# Asp56 and its neighbors: substitutions in an antibody Fv against B174

Asp56 is the residue to notice first on this face of B174, a bacterial protein. It is an acid at the end of a short helix, beside the loop residue Gly57, and it offers a binder a negative charge to pair with. A second acid, Glu65, lies on a strand within the same site, and around the two run Tyr58, Pro67, Gln70 and the loop from Lys82 to Pro84. The sequence carries the paired Cys and His motifs typical of Rieske-type iron-sulfur proteins.

Target sequence, B174: MPVGGKWVKVASADELSNCQVMGVEAMGIPVALYSVDGEVFATADMCSHGKARLSDGYLDELEIECPLHQGTFDIRTGAPVKAPCVVPVQSFPARIENSEVLVFIDE

The binder is an antibody Fv. H: marks its heavy chain and L: its light chain; residues without a prefix belong to the target. Numbering is sequential along each chain.

Starting design: VH: EVQLQQSGAELARPGASVKLSCKASGYTFTDYDMQWVKQRPGQGLEWIGAIRPEYGRTRYIQNFKGKATLTADKSSSTAYMQLSSLASEDSAVYYCARRPDDDDDDLEEYWGQGTSVTVSS VL: DIVMTQSPASLSMAIGEKVTIRCITSTDVREFLNWYQQKPGEPPKLLISEANKLQPGVPSRFSSSGYGTDFVFTIENMLSEDVADYYCLQSKNMLSTFGGGTKLEIK

In silico complex, binder last:
């Protein structure tokens, strides 16, 4: 955990569980949230390849497909998985506490 | 000018497979999603899945995973759907349709004429 | 998969009357909802995309509104040529599901 960051409440756990993928904003940063098997994950919402929201993309297991370029990223790490993606997106620590989704933003 | 020409009617036995084709012309085949839709006689529309031909990425509605397999041949600008383990409920008309591109100037959605599949015991 | 509840299943209207069809989604689909018309023996025709965007050539008596989970499709001043089946379709996260359809007939 980076020093000087904060856990930010960004969504209800029920809302995320219901839609599985959603876009939120954490301290002015666009963030995509994912729910898989009761676990939550977070990445930057902007695809590194273009002006597309990963939260509008297709989630297949632990990979999110960019709706614009069809490349995929690992939702746990932000690492590119399938072409044409080669540049990672930022990932953020995420957890559920008291029925809320929290994301860690490094200040 | 955009046209989607689908293959002809299929008569198949239970347990068999069929492969339907959708030949595209009048646009850049690899730049657009091709989606597939099922309609049983007198019933509504069921979305099956889509493919983007450039990388062959596919997406399926859960009910059609394992039933339908989408592929595309870039050299012939032809999309395919294979239906496996055919049963009477697979008897339907199947459409291919090109989704609009969010690239703004191409707002139209184009549909093939449909292919009838009949599964007879 | 996102469940679509379209109502009514059938509707008989006189020429000149207002037609109202509703579509309720099981999760938030934002503006990613389309409306289709299908006449017998023909493929479906896209009338409205992104909740309220009329396709080129579609008469202004057709309209739709809504956002999120609740959408309404309207035909002002029904004409005999409007006899058809109508479907909503959501396309959130690059997947799609159709509503159950509405059969529109002349009274």
């Amino acid at each position: 955990m980076p020093v000087g960051g904060k856990w930010v409440k960004v969504a209800s756990a029920d809302e995320l569980s219901n839609c599985q993928v959603m876009g939120v904003e954490a301290m002015g940063i666009p963030v995509a949230l994912y729910s898989v098997d009761g676990e939550v994950f977070a990445t930057a919402d902007m695809c590194s390849h273009g002006k597309a929201r990963l939260s509008d993309g297709y989630l297949d297991e632990l990979e999110i497909e960019c709706p614009l370029h069809q490349g995929t990223f690992d939702i746990r790490t932000g690492a590119p998985v399938k072409a044409p993606c080669v540049v990672p997106v930022q990932s953020f620590p995420a957890r559920i506490e008291n029925s809320e989704v929290l994301v860690f933003i490094d200040e | 000018e955009v046209q989607l020409q689908q293959s002809g009617a299929e008569l198949a036995r239970p347990g068999a497979s069929v492969k339907l084709s959708c030949k595209a012309s009048g646009y850049t085949f690899t730049d657009y999603d091709m989606q597939w839709v099922k309609q049983r006689p007198g019933q509504g529309l069921e979305w099956i899945g889509a493919i983007r031909p450039e990388y062959g990425r596919t997406r399926y509605i859960q009910n059609f995973k394992g039933k339908a397999t989408l592929t595309a041949d870039k050299s012939s600008s032809t999309a395919y759907m294979q239906l496996s383990s055919l049963a009477s409920e697979d008897s339907a008309v199947y459409y291919c349709a090109r989704r609009p591109d969010d690239d703004d100037d191409d707002l139209e959605e184009y549909w093939g004429q449909g292919t009838s599949v009949t599964v007879s015991s | 998969d996102i469940v679509m509840t379209q109502s009514p299943a059938s509707l008989s209207m006189a020429i000149g009357e207002k037609v109202t069809i509703r579509c309720i989604t099981s999760t938030d689909v934002r503006e990613f909802l389309n409306w289709y018309q299908q006449k017998p023996g023909e493929p479906p025709k896209l009338l409205i995309s992104e909740a309220n965007k009329l396709q080129p050539g579609v008469p202004s008596r057709f309209s739709s509104s809504g956002y999120g989970t609740d959408f309404v499709f309207t035909i002002e001043n029904m004409l005999s040529e409007d006899v058809a089946d109508y479907y909503c379709l959501q396309s959130k996260n690059m997947l799609s599901t159709f509503g159950g359809g509405t059969k529109l007939e002349i009274k």

In the starting model, H:Arg59 forms a salt bridge with Glu65 and L:Arg30 forms one with Asp56, though L:Arg30 also sits near the like-charged Arg53. H:Tyr55 packs against Gln70, Ala83 and Pro84. H:Arg57 hydrogen-bonds to the backbone of Gln70 and Ala83. On the light chain, L:Asn93 hydrogen-bonds to the backbone of Ser55 and Gly57, while L:Met94 covers Gly57, Tyr58, Glu65 and Pro67.

None of these binders has been made or tested; the structures and the binding outcomes are all computed.

## Step 1: H:Y55I and L:N93Y

Once H:Y55I and L:N93Y are introduced, the interaction between this binder and the target is predicted to weaken greatly. H:Tyr55, in CDR-H2, gives up an aromatic ring that packs on Gln70, Ala83 and Pro84. L:Asn93, in CDR-L3, gives up the side-chain amide that bonds to the backbone of Ser55 and Gly57. The model finds no reliable placement for the variant, so its new contacts cannot be read. A likely factor is that isoleucine has no ring and tyrosine no amide, but the pair cannot be split. The starting design remains the best so far.

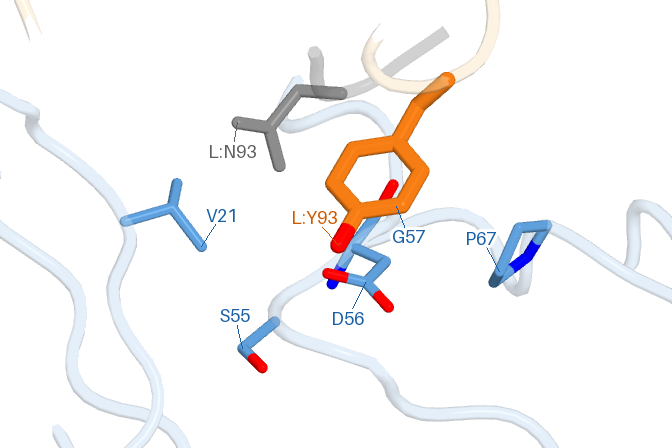
Close-up of L:N93Y laid onto the earlier design's pose, with the old side chain gray, the new one orange and target residues Val21, Ser55, Asp56, Gly57 and Pro67 blue. Throughout, dashed lines are the polar contacts of just the one model drawn; the discussion ignores those that don't recur across predictions.

## Step 2: H:R59V and L:M94W

Incorporating H:R59V and L:M94W is predicted to reduce affinity by a large margin. H:Arg59, in CDR-H2, packs on Tyr58 and pairs with Glu65; valine has no charge to offer that acid. L:Met94, in CDR-L3, lies across Gly57, Tyr58, Glu65 and Pro67, where tryptophan is much bulkier. The lost charge and the added bulk may both contribute, though with no dependable pose their shares stay unknown. The best design so far is unchanged.

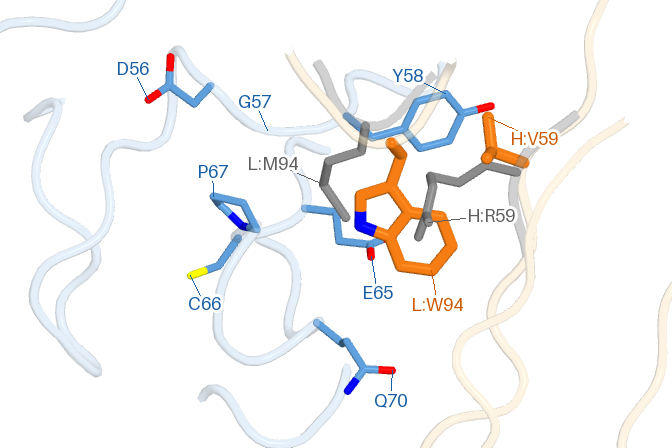
Close-up of H:R59V and L:M94W laid onto the earlier design's pose, with target residues Asp56, Gly57, Tyr58, Glu65, Cys66, Pro67 and Gln70.

## Step 3: L:N93Y and L:M94L

Substitutions L:N93Y and L:M94L; predicted affinity flag: down, and far down. Both residues are neighbors in CDR-L3. L:Asn93 holds the backbone of Ser55 and Gly57, and L:Met94 packs on the surface beside it. Leucine is still hydrophobic, so the loss of the asparagine amide is the more obvious suspect, but the model does not settle on a pose and neither substitution is tested alone. The starting design is kept.

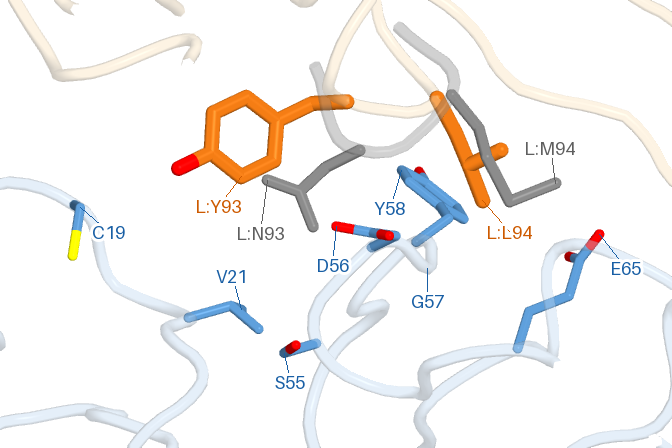
Close-up of L:N93Y and L:M94L laid onto the earlier design's pose, with target residues Cys19, Val21, Ser55, Asp56, Gly57, Tyr58 and Glu65.

## Step 4: H:Y55I and L:T27D

Put simply, H:Y55I with L:T27D makes this binder stick to the target much less tightly, by prediction. H:Tyr55 again loses the ring that rests on Gln70, Ala83 and Pro84. L:Thr27, in CDR-L1, packs on Asn18 at the edge of the interface, and aspartate brings a negative charge there. The missing aromatic surface probably matters, but the aspartate may too, and the variant's contacts are too uncertain to say. The best design so far stands.

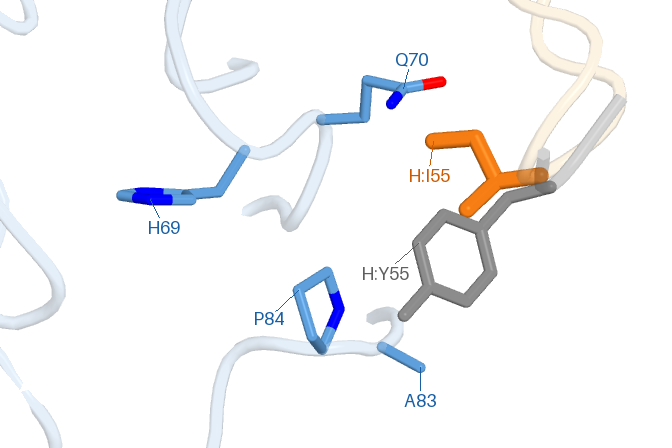
Close-up of H:Y55I laid onto the earlier design's pose, with target residues His69, Gln70, Ala83 and Pro84.

## Step 5: H:R57S and L:R30T

The modeled complex suggests that H:R57S with L:R30T, versus the best design so far, loosens binding to the target. The drop is plain rather than large. H:Arg57 bonds to the backbone of Gln70 and Ala83 and packs on Lys82; H:Ser57 makes only faint contact with Glu65 and Gln70. L:Arg30 pairs with Asp56, whereas L:Thr30 has no lasting contact. H:Arg59 also loses its salt bridge with Glu65. Both replacements are short and uncharged, which fits the loss of reach and pairing. Neither is carried forward.

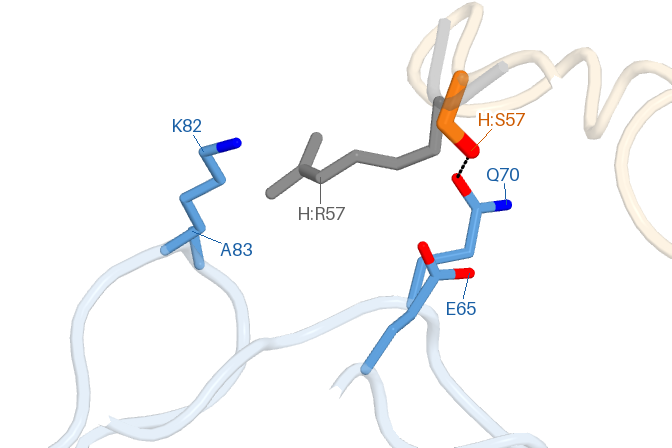
Close-up of H:R57S, with target residues Glu65, Gln70, Lys82 and Ala83.

## Step 6: L:N93Y and L:M94S

Once L:N93Y and L:M94S are introduced, the interaction between this binder and the target weakens greatly, according to the prediction. The asparagine that bonds to the backbone of Ser55 and Gly57 is replaced again, this time beside a serine. Serine is small and polar, a poor stand-in for the methionine that packs on Gly57, Tyr58, Glu65 and Pro67. That mismatch may add to the loss of the amide, but the modeled pose is not trustworthy enough to separate them. The best design so far stays put.

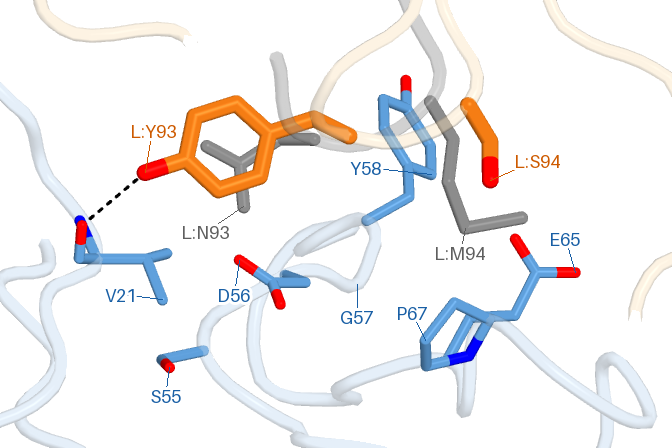
Close-up of L:N93Y and L:M94S, with target residues Val21, Ser55, Asp56, Gly57, Tyr58, Glu65 and Pro67.

## Step 7: H:R99M and L:R30K

Incorporating H:R99M and L:R30K is predicted to boost affinity, by a plain margin. L:Lys30 keeps the salt bridge with Asp56, and the like-charge approach to Arg53 disappears. H:99, in CDR-H3, has no steady target contact before or after. Elsewhere, H:Arg52 gains a salt bridge with Glu65 while H:Arg59 loses its own, and L:Met94 no longer packs on Glu65. Relief of the repulsion near Arg53 is a plausible reason, though H:R99M comes along untested by itself. Both substitutions enter the new best design.

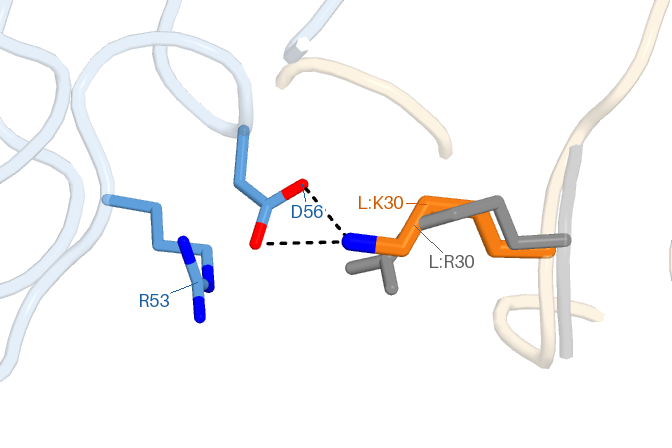
Close-up of L:R30K, with target residues Arg53 and Asp56.

## Step 8: L:F32K and L:N93G

Substitutions L:F32K and L:N93G; predicted affinity flag: down, by a wide margin. L:Phe32, in CDR-L1, packs on Asp56, and lysine trades its ring for a positive charge. L:Asn93 bonds to the backbone of Ser55 and Gly57, and glycine has no side chain to do so. That loss is a reasonable explanation, but no clear pose emerges to confirm it, and L:F32K is not judged separately here. The design from step 7 remains the best so far.

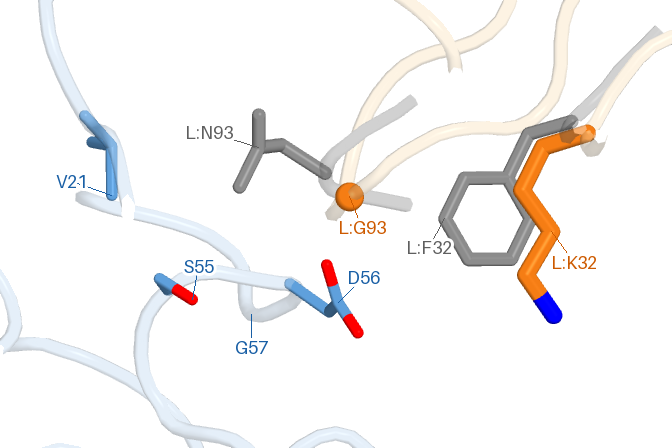
Close-up of L:F32K and L:N93G laid onto the earlier design's pose, with target residues Val21, Ser55, Asp56 and Gly57.

## Step 9: H:R52Y and L:K30R

Put simply, H:R52Y with L:K30R is predicted to make this binder stick to the target less tightly. H:Tyr52 still packs on Gln70 but cannot keep the arginine's salt bridge with Glu65. L:Arg30 retains the pairing with Asp56, yet is again close to the like-charged Arg53. There are gains: H:Arg57 now pairs with Glu65, L:Met94 packs on it, and the backbone of L:Asn93 bonds to that of Asp56. H:Tyr55 stops packing on Gln70. The returning repulsion may contribute, but the mixed contacts do not fully explain the result. The step 7 design is retained.

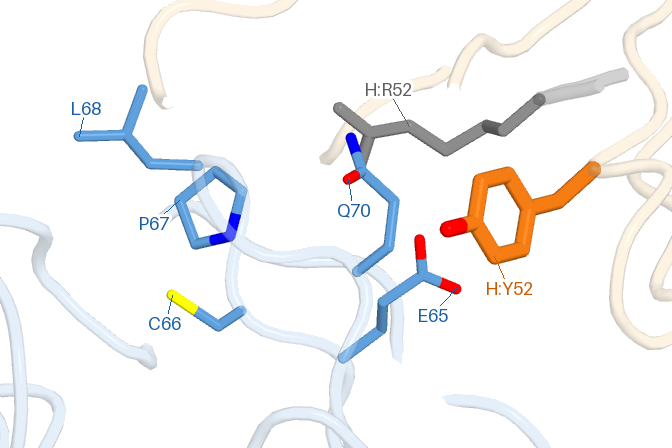
Close-up of H:R52Y, with target residues Glu65, Cys66, Pro67, Leu68 and Gln70.

## Step 10: L:T27Y and L:N93T

The modeled complex suggests that L:T27Y with L:N93T, versus the best design so far, loosens binding to the target greatly. L:Thr27 has only a marginal contact with Asn18 at this point, so the tyrosine replaces little. L:Asn93 still holds the backbone of Ser55 and Gly57; threonine is polar but lacks the amide. That difference may be the costly one, although the variant's placement is unclear. Nothing is carried forward.

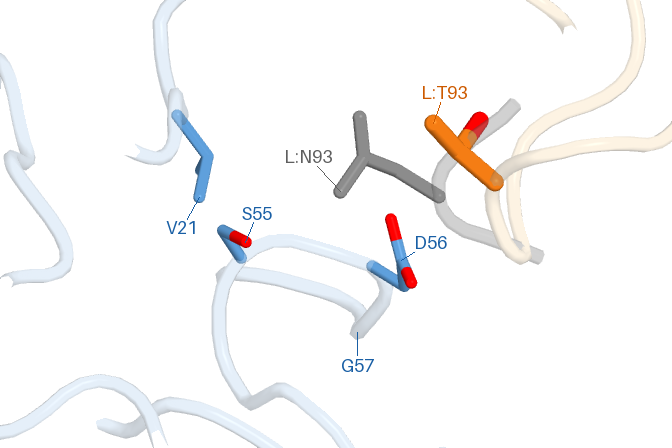
Close-up of L:N93T, here made together with L:T27Y, with target residues Val21, Ser55, Asp56 and Gly57.

## Step 11: L:T27G and L:N93T

Once L:T27G and L:N93T are introduced, the interaction between this binder and the target is expected to weaken greatly. Glycine removes the slight touch of L:Thr27 on Asn18, and threonine again replaces the asparagine at the Ser55 and Gly57 backbone. As the partner at L:27 is now tiny instead of large, the shared L:N93T is a likely source of the loss, not a proven one. The model gives no firm view of the new contacts. The best design so far is unaltered.

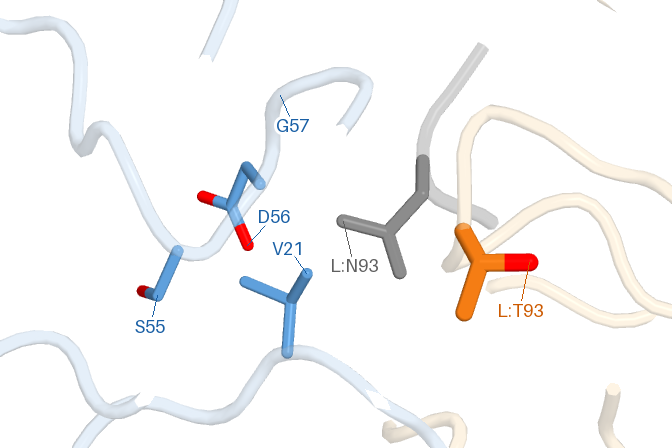
Close-up of L:N93T, here made together with L:T27G, with target residues Val21, Ser55, Asp56 and Gly57.

## Step 12: L:K92V and L:M94N

Incorporating L:K92V and L:M94N is predicted to reduce affinity sharply. L:Lys92, in CDR-L3, only grazes Val21. L:Met94 has more to lose, packing on Gly57, Tyr58 and Pro67, and asparagine is more polar and less suited to that hydrophobic contact. This is the likelier reason, but the pose is unresolved and the two changes arrive together. The step 7 design still leads.

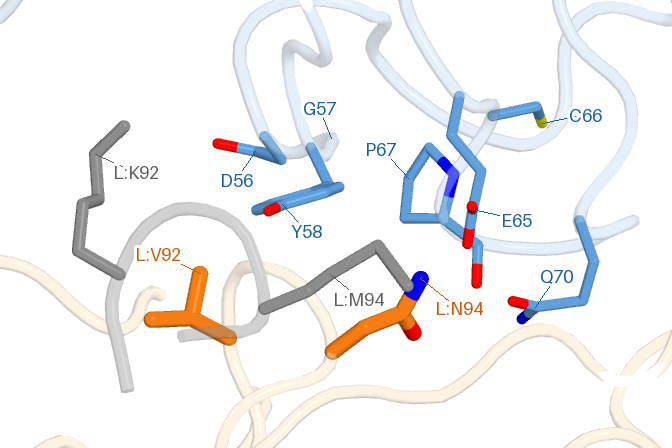
Close-up of L:K92V and L:M94N, with target residues Asp56, Gly57, Tyr58, Glu65, Cys66, Pro67 and Gln70.

## Step 13: H:R57E and H:D103N

Substitutions H:R57E and H:D103N; predicted affinity flag: down, and by a lot. H:Arg57 bonds to the backbone of Gln70 and Ala83 and packs on Lys82. Glutamate reverses its charge in a region that also contains Glu65, so repulsion is a fair inference. H:Asp103, in CDR-H3, has a slight contact with Leu68, and asparagine removes its charge. No solid pose shows what either new residue does. Both are dropped.

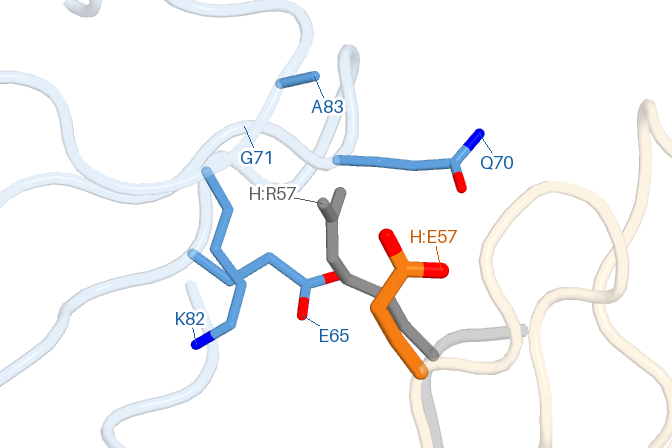
Close-up of H:R57E laid onto the earlier design's pose, with target residues Glu65, Gln70, Gly71, Lys82 and Ala83.

## Step 14: H:Y55H and L:L95I

Put simply, H:Y55H with L:L95I makes this binder stick to the target far less tightly in the prediction. H:Tyr55 packs on Gln70, Ala83 and Pro84; histidine is aromatic but smaller and more polar. L:Leu95, in CDR-L3, packs on Tyr58, and isoleucine is a close hydrophobic relative. The tyrosine's lost surface is the more natural suspect, yet the model cannot place the variant well enough to settle it. The best design so far holds.

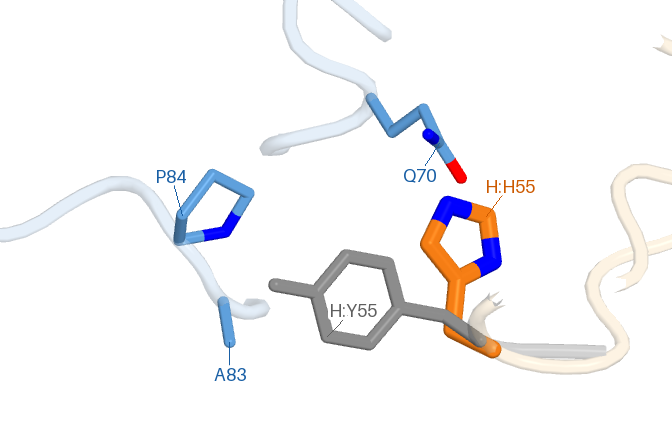
Close-up of H:Y55H laid onto the earlier design's pose, with target residues Gln70, Ala83 and Pro84.

## Step 15: H:D102Y and L:F32K

The modeled complex suggests that H:D102Y with L:F32K, versus the best design so far, tightens binding to the target, by a plain margin. H:Asp102, in CDR-H3, has no steady contact. H:Tyr102 packs on Ala52, Asp56, Pro67 and Leu68, and hydrogen-bonds to Asp56 and to the backbone of Arg53. L:Lys32 loses the phenylalanine's packing on Asp56, and H:Arg52 loses its salt bridge with Glu65. The large new tyrosine contact probably outweighs these losses. Both substitutions join the best design.

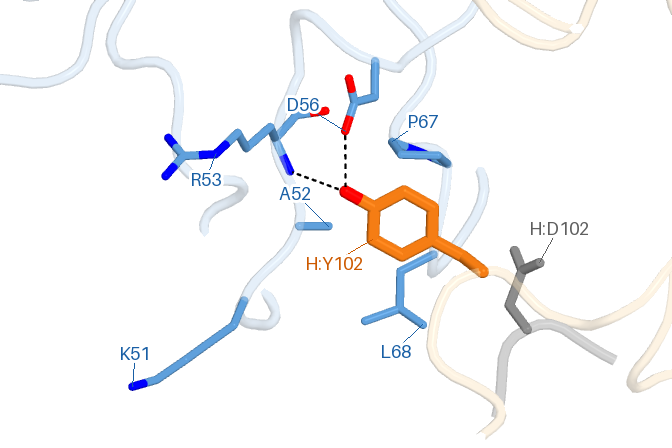
Close-up of H:D102Y, with target residues Lys51, Ala52, Arg53, Asp56, Pro67 and Leu68.

## Step 16: H:R52D and H:P53A

Once H:R52D and H:P53A are introduced, the interaction between this binder and the target is predicted to strengthen, again plainly. H:Arg52 only packs on Gln70 beforehand. H:Asp52 hydrogen-bonds to His69, despite sitting near the like-charged Glu65. H:53 has no steady contact either way. H:Asp101 also bonds to His69, H:Arg57 pairs with Glu65, and L:Met94 packs on that acid again. In exchange, H:Tyr55 no longer packs on Ala83 and H:Arg57 drops its bond to the Gln70 backbone. The new polar and charged contacts plausibly outweigh those losses. Both substitutions are kept.

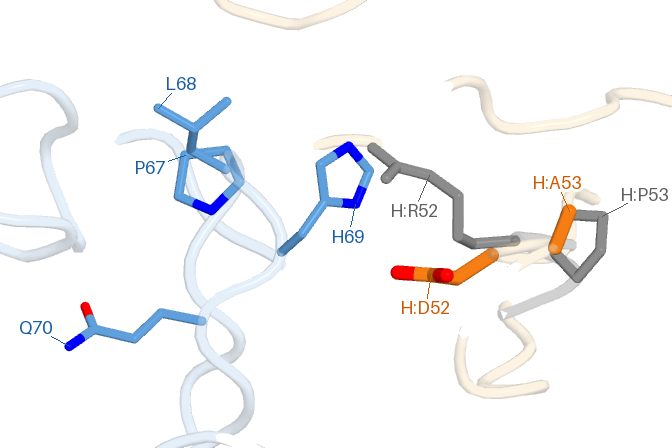
Close-up of H:R52D and H:P53A, with target residues Pro67, Leu68, His69 and Gln70.

## The overall best design

The design from step 16 is the overall best, predicted to bind far better than the start. It carries H:R52D, H:P53A, H:R99M, H:D102Y, L:R30K and L:F32K, and its modeled interface is a confident one.

Final design: VH: EVQLQQSGAELARPGASVKLSCKASGYTFTDYDMQWVKQRPGQGLEWIGAIDAEYGRTRYIQNFKGKATLTADKSSSTAYMQLSSLASEDSAVYYCARMPDYDDDDLEEYWGQGTSVTVSS VL: DIVMTQSPASLSMAIGEKVTIRCITSTDVKEKLNWYQQKPGEPPKLLISEANKLQPGVPSRFSSSGYGTDFVFTIENMLSEDVADYYCLQSKNMLSTFGGGTKLEIK

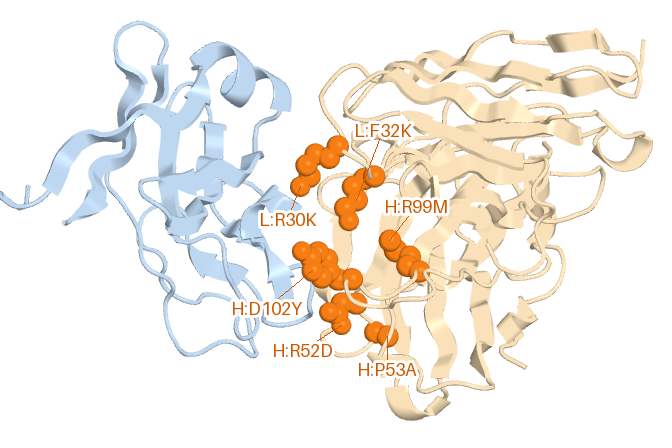
The whole final complex, with the target pale blue, the binder pale orange and the side chains that differ from the start shown as orange spheres.

## What this target wants from a binder

The predictions favor a positive charge at L:30 to meet Asp56, with lysine preferred to arginine in the pairs tried, perhaps because it avoids Arg53. At H:102 they favor a large aromatic residue that can also hydrogen-bond: tyrosine reaches Asp56, Pro67 and Leu68. At H:52, aspartate can engage His69, provided other residues handle Glu65. H:Arg57 does that in the final model.

Some positions are best left alone. Every replacement of L:Asn93, whether tyrosine, glycine or threonine, comes with a large predicted loss, which favors keeping its amide on the Ser55 and Gly57 backbone. The same holds for L:Met94, where a flexible hydrophobic side chain appears to suit Gly57, Tyr58 and Pro67, and for H:Tyr55, which rests on Pro84. At H:57, arginine looks better than serine or glutamate. All of these were changed only in pairs, so the blame is shared.

The things to avoid are short or acidic side chains at H:57, polar or very bulky ones at L:94, and loss of the amide at L:93. L:F32K appears in both a losing and a winning pair, so it is tolerable in the right company, not a proven gain.